Scientist: The target is 6-carboxytetrahydropterin synthase, with this sequence: MEIHINGGANNIRFSAAHFIPNIEKCSRLHGHDYSVDLTLNGEMVEGVLIDYGIIKKEIRDIIDPIDHKVIVPARDRYSVHKVENGVCTVNFRQKEYQFPERDVFFLDSDMSSSENLSQYFFTMLSERIRKHRNIKFLTVVVYEGPGQGAKSEGGIDQ

The starting minibinder is: QKYLDVDIVMRAFRGRKMAMRRLRRIKRDLESGKLSPYAADQLMKQIIPVGIANDPSLAKLLQ

Predicted complex (target, then binder):
């Protein structure tokens, strides 16, 4: 059995700013209105795969800390960061950005692309829902506005 | 400043394969200097709420 949740239609969305160091225009600080689509596969229990309200709450709890933040890669490779005196400083390719640390979300990645976000959401949501033993497979798609999305999918470790 | 201790967090997450794999990677990169103590603390503070969703007793790690 499979269910699908359209993130745009169900207010599974967040606004965030980021930068992609290796791409000319995308290396400038800019933002997107992101949405997150979910697909769950598994076996029905009592005629239901999962309560839509439960899965919506789980994904919203993951995205809410990112909403209205600057996404900074936590792992230094293409950019480096330092936090001192409440300020996050980011450097790459002779650029320097400074943000209040409370305005930053550190993504567990070396880049802040939609691909990295989809992997992050898959990992975090899989852990949150693993107690639902009837759910076997999860697909996450992260859209940067309409029509462009990155997918991460896999089995759920139970 | 009070940063989370990765070994304490790992003990609390024993048996959670995906979370433990992430925590082992954080510990390895913290020991090698690829991940700062500040960044490691932030990443663990993202993992703990996910664990609380399935085990509320983990909330004590954020105190």

Colleague: Every structure and outcome here is a computed prediction, with no laboratory measurement behind it.

Scientist: What happens with K17->A and L43->Y in the binder?

Colleague: K17, in helix 2, grazes the target's D157, while L43, in helix 3, rests against its A74 and D108. The pair is predicted to diminish binding, so the starting design remains the baseline. No reliable binding arrangement emerges. Tyrosine may be too bulky here, but the two effects cannot be separated.

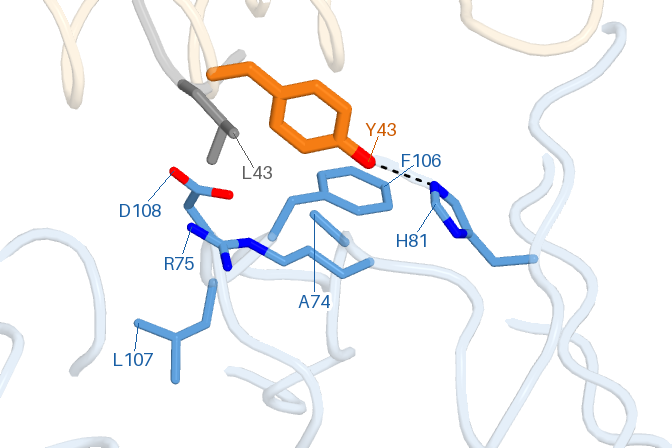
L43->Y near target A74, F106 and D108, with the old side chain gray, the new one orange and target residues blue. Here and below, any dashes link polar atoms that lie close in one sampled model; some don't hold up in repeat predictions, and the text doesn't count them.

Scientist: How about A39->Y with V50->F?

Colleague: Both sit in helix 3, where A39 brushes target A74 and H81, and V50 lies against target M124, E127 and R128. Predicted binding diminishes, and neither is kept. The binder cannot be placed with confidence, perhaps because one or both rings crowd the helix away from the surface.

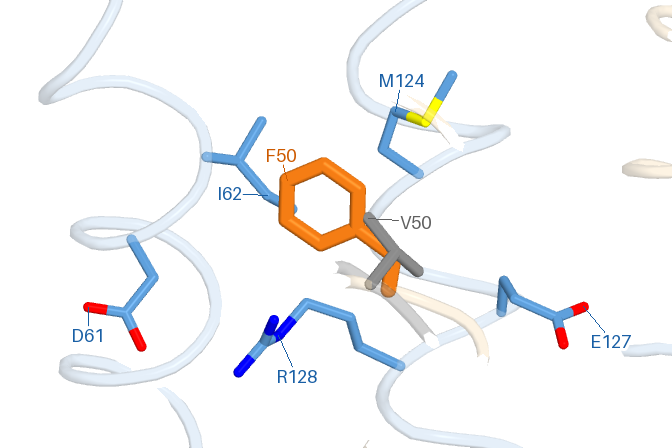
V50->F beside target M124, E127 and R128.

Scientist: And V50->A alone?

Colleague: This trims the valine that meets target M124, E127 and R128. It is predicted to boost binding greatly and becomes the baseline. Alanine retains only the E127 contact, but binder R25 gains a salt bridge to target D108, and binder S36 and A39 settle against target V83 and F106. A smaller side chain probably lets the whole helix seat better.

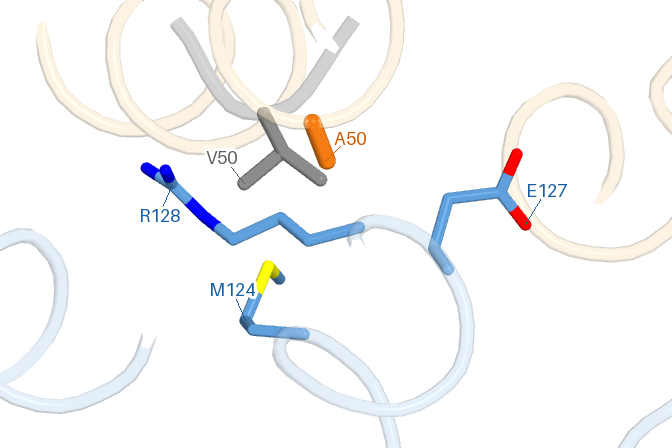
V50->A with target M124, E127 and R128.

Scientist: From there, what does N54->Y do?

Colleague: N54, in helix 3, hydrogen-bonds to the target backbone at E127 and K131. The substitution is predicted to diminish binding sharply and is dropped. Tyrosine instead lies against target R130 and hydrogen-bonds to it, and the binder shifts. The short amide seems to fit the backbone in a way the long ring cannot.

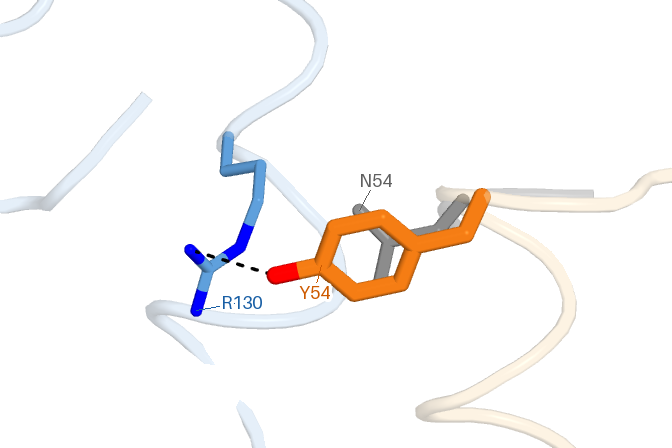
N54->Y near target R130, with the old binder overlaid on the new pose.

Scientist: What about A50->R?

Colleague: A50 rests on target E127. With arginine, modelled binding diminishes greatly, so alanine stays. Although pairing with E127 might seem natural, the binder moves, and R50 forms a salt bridge with target D108, close to the positive target R75. Binder R25 loses its own bridge to D108. Arginine is probably too long for the original site.

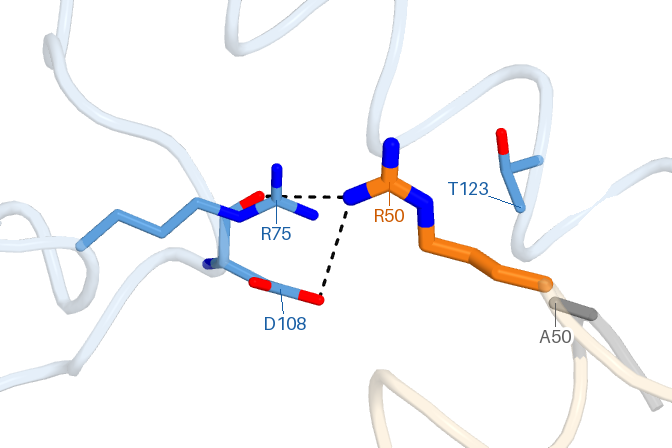
A50->R with target R75, D108 and T123, the old binder overlaid on the new pose.

Scientist: Suppose the substitution is I26->L.

Colleague: I26, in helix 2, has no consistent contact with the target. Predicted binding is essentially unchanged, and the baseline stands. Leucine makes no lasting contact either, though binder R22 loses touch with target M124. A similar hydrophobic side chain appears tolerable here.

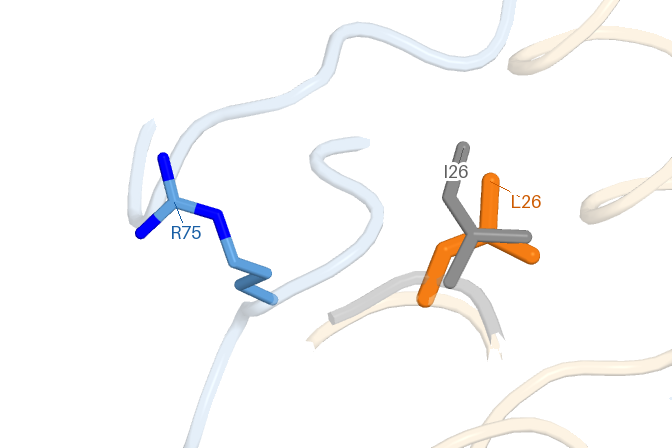
I26->L, shown with target R75.

Scientist: How does L43->V fare?

Colleague: In the baseline, L43 touches target A74, F106 and D108. Binding is expected to stay about level, so leucine is retained. Valine reaches only D108, and some other packing is lost, while binder K17 and M18 pick up target D157 and F122. The gains and losses may cancel.

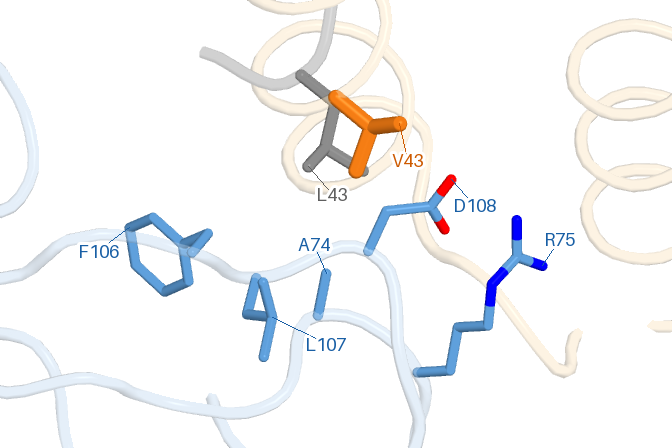
L43->V beside target A74, F106 and D108.

Scientist: What comes of N54->R?

Colleague: This replaces the amide bonded to the backbone of target E127 and K131. The design is predicted to diminish binding markedly and is set aside. Arginine forms a salt bridge with target E127 but lies against the like-charged R130, and binder A53 loses its backbone hydrogen bond to target K131. As with tyrosine, side-chain contacts seem a poor exchange for those backbone bonds.

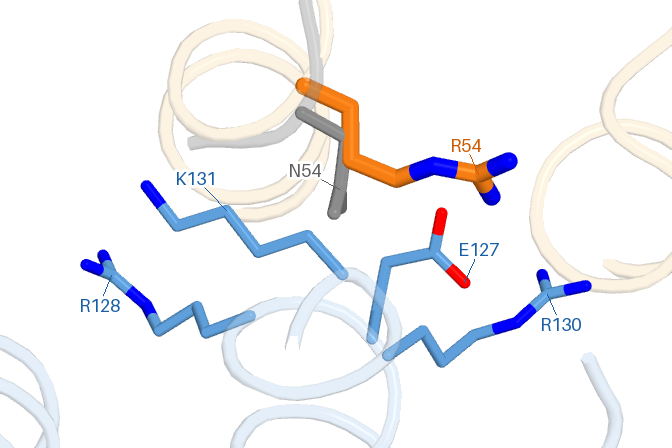
N54->R among target E127, R128, R130 and K131.

Scientist: And A50->K?

Colleague: The alanine against target E127 gives way to a long, positive side chain. Predicted binding diminishes steeply, and the baseline holds. No dependable placement is found. Together with valine and arginine, this suggests that small size matters more here than complementing the glutamate's charge.

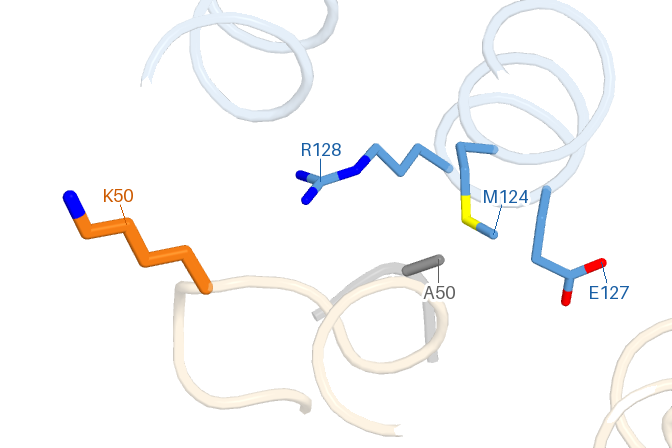
A50->K near target M124, E127 and R128, with the variant overlaid on the baseline pose.

Scientist: What if I26->L comes with L35->W?

Colleague: I26 makes no regular contact, and L35, in the loop before helix 3, touches target A74. Together they are predicted to diminish binding greatly, so neither carries forward. Tryptophan spreads across target A74, H81, V83 and F106, but the binder shifts and its R25 leaves target R75. Since I26->L alone is neutral, tryptophan is the likelier cause, perhaps gaining local contact at the expense of overall fit.

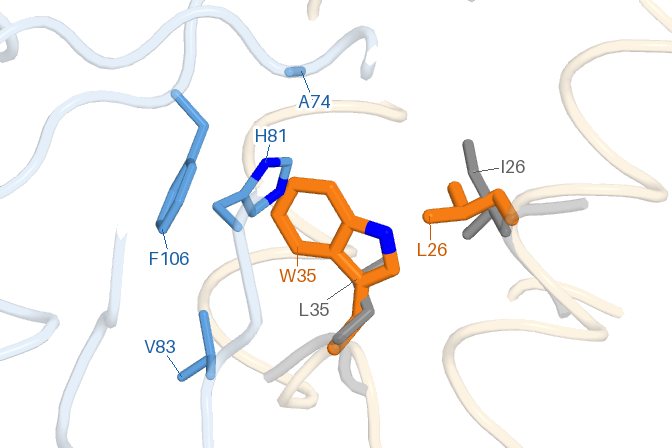
L35->W and I26->L with target A74, H81, V83 and F106, the old binder overlaid on the new pose.

Scientist: How about D29->Y and L43->D?

Colleague: D29, in helix 2, forms a salt bridge with target R75, and L43 sits against target A74, F106 and D108. Computed binding diminishes severely, and the pair is discarded. The complex has no trustworthy arrangement. Losing the salt bridge could be responsible, as could placing a negative charge beside target D108.

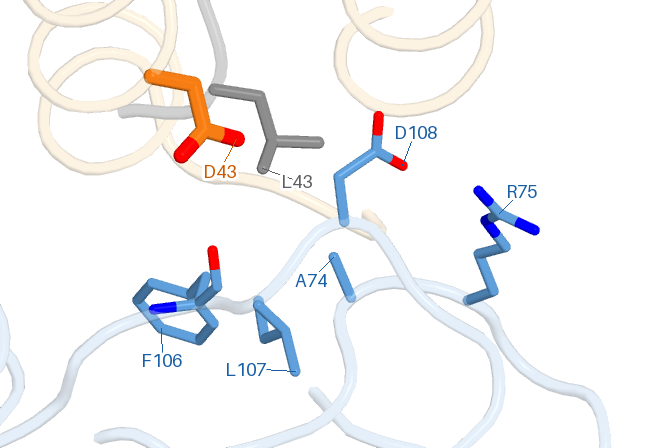
L43->D near target A74, R75, F106 and D108.

Scientist: And D29->S with Q46->F?

Colleague: D29 pairs with target R75. Q46, in helix 3, leans on target F105 and hydrogen-bonds to the target's Y120 and F106 backbone. This design is predicted to diminish binding heavily, leaving the baseline in place. Its position on the target is uncertain. Serine lacks the charge and phenylalanine lacks the hydrogen-bonding groups, so either loss might account for it.

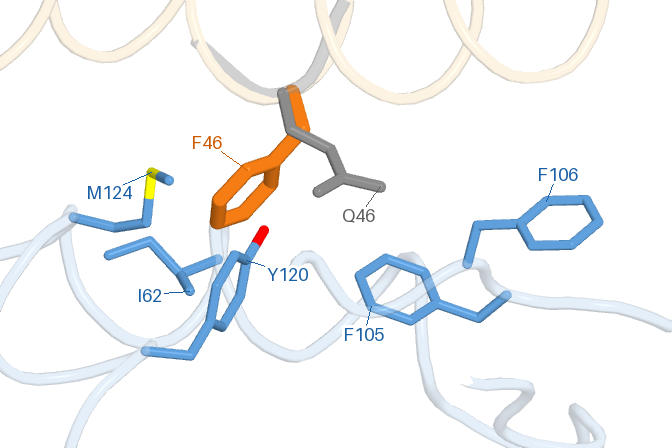
Q46->F near target F105, F106 and Y120, with the variant overlaid on the baseline pose.

Scientist: What does P49->K do?

Colleague: P49, in helix 3, only skims target R128. The substitution is predicted to boost binding and joins V50->A in the baseline. Lysine also just skims R128, so its own contacts don't explain the gain. Elsewhere, binder K34 gains a backbone hydrogen bond with target D76, while binder R25 loses its bridge to target D108. Removing proline, which interrupts helical hydrogen bonding, may let the helix sit better.

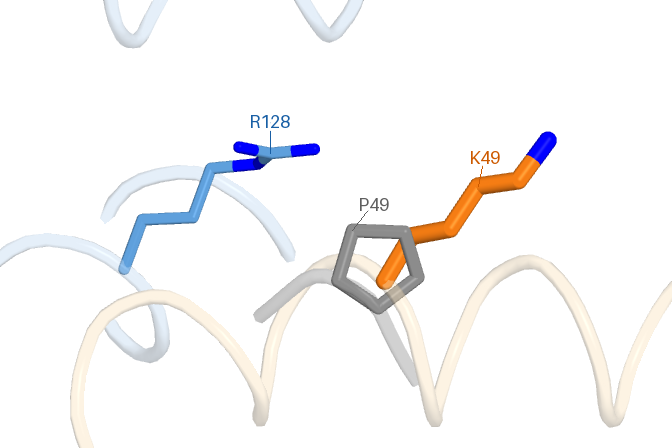
P49->K beside target R128.

Scientist: What about A39->K plus L43->K?

Colleague: A39 now rests on target F106, and L43 on target A74 and D108. Predicted binding is greatly diminished, and both are rejected. No convincing complex forms, despite the chance to pair with D108. This partly hydrophobic patch may not accommodate long, charged side chains, though neither lysine can be singled out.

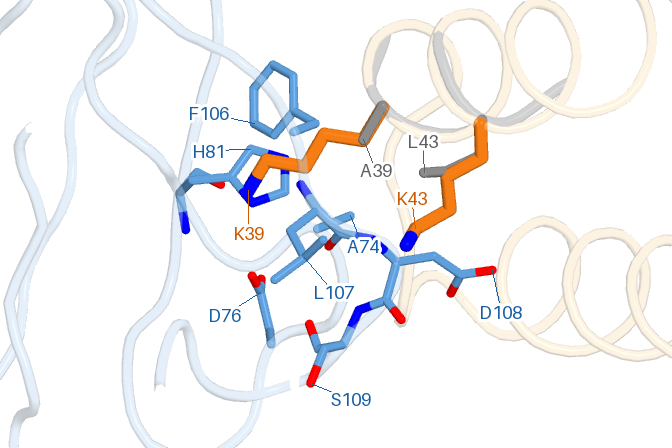
A39->K and L43->K near target A74, F106 and D108, with the variant overlaid on the baseline pose.

Scientist: And A39->V with I47->Y?

Colleague: A39 touches target F106, while I47, also in helix 3, has no stable target contact. The pair is predicted to boost binding, and both enter the baseline. Valine meets target H81 as well as F106. Tyrosine lies against target M124 and D108 and hydrogen-bonds to the latter, while binder R22 loses its salt bridge there. Modest extra hydrophobic bulk and a ring with a polar tip could each help, but the credit cannot be divided.

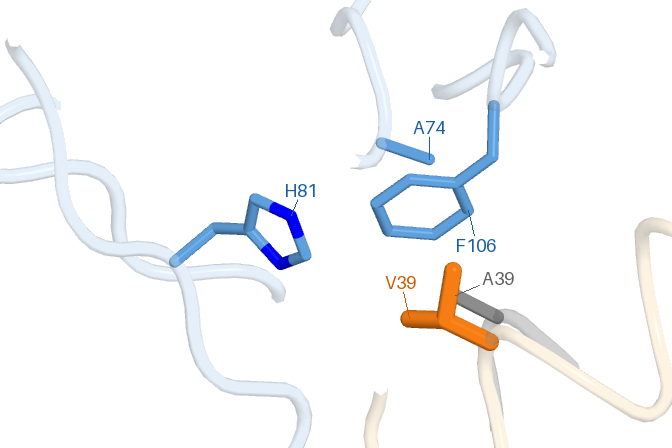
A39->V with target A74, H81 and F106.

Scientist: How does A19->L compare?

Colleague: A19, in helix 2, lightly brushes target E127. Predicted binding hardly moves, so alanine stays. Leucine makes fuller contact with E127, but binder N54 loses a hydrogen bond to the backbone of target R128. Hydrophobic bulk against a charged residue probably offers little.

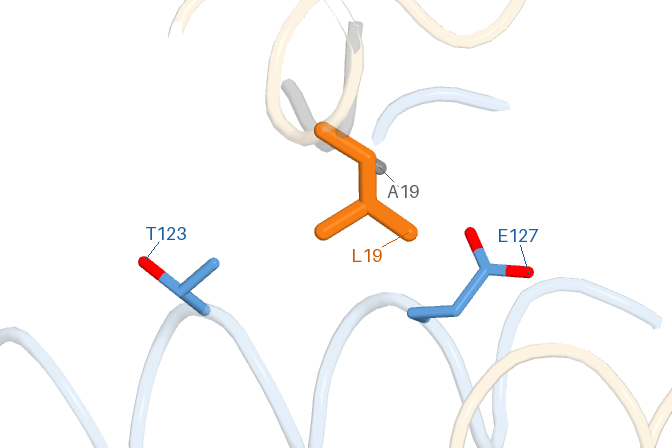
A19->L beside target T123 and E127.

Scientist: Which design comes out best overall?

Colleague: The one carrying A39->V, I47->Y, P49->K and V50->A, which together are predicted to boost binding greatly over the start, with a confidently modelled interface. Its sequence is: QKYLDVDIVMRAFRGRKMAMRRLRRIKRDLESGKLSPYVADQLMKQYIKAGIANDPSLAKLLQ

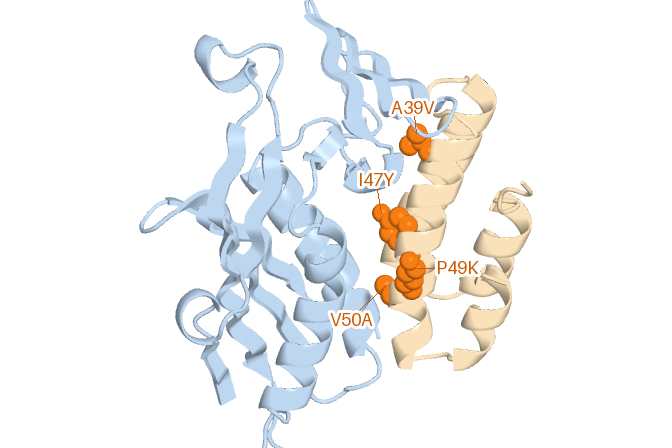
The final complex, with the target pale blue, the binder pale orange and the side chains from A39->V, I47->Y, P49->K and V50->A as orange spheres.

Scientist: So what does this target want from a binder?

Colleague: The predictions favor an interface carried mainly by helix 3. The clearest preferences are a small residue at binder position 50, against target E127, and asparagine at 54, bonding to the target backbone at E127, R128 and K131. Lysine is favored over proline at 49, possibly for helix shape.

They also favor moderate aliphatic side chains at binder positions 39 and 43, around target F106, and tyrosine at 47, reaching target D108 and M124, although V39 and Y47 are supported only as a pair. The best design keeps binder Q46 bonded to target F106 and Y120, binder Y38 to target E101, and salt bridges from binder D29 and R16 to target R75 and E127, though none is tested alone.

The predictions argue against long, positive residues at 50, tyrosine or arginine at 54, and probably tryptophan at 35. Aromatic or charged residues at 39 and 43 also look unfavorable, on the evidence of paired substitutions. Added contacts appear useful only when the binder stays seated.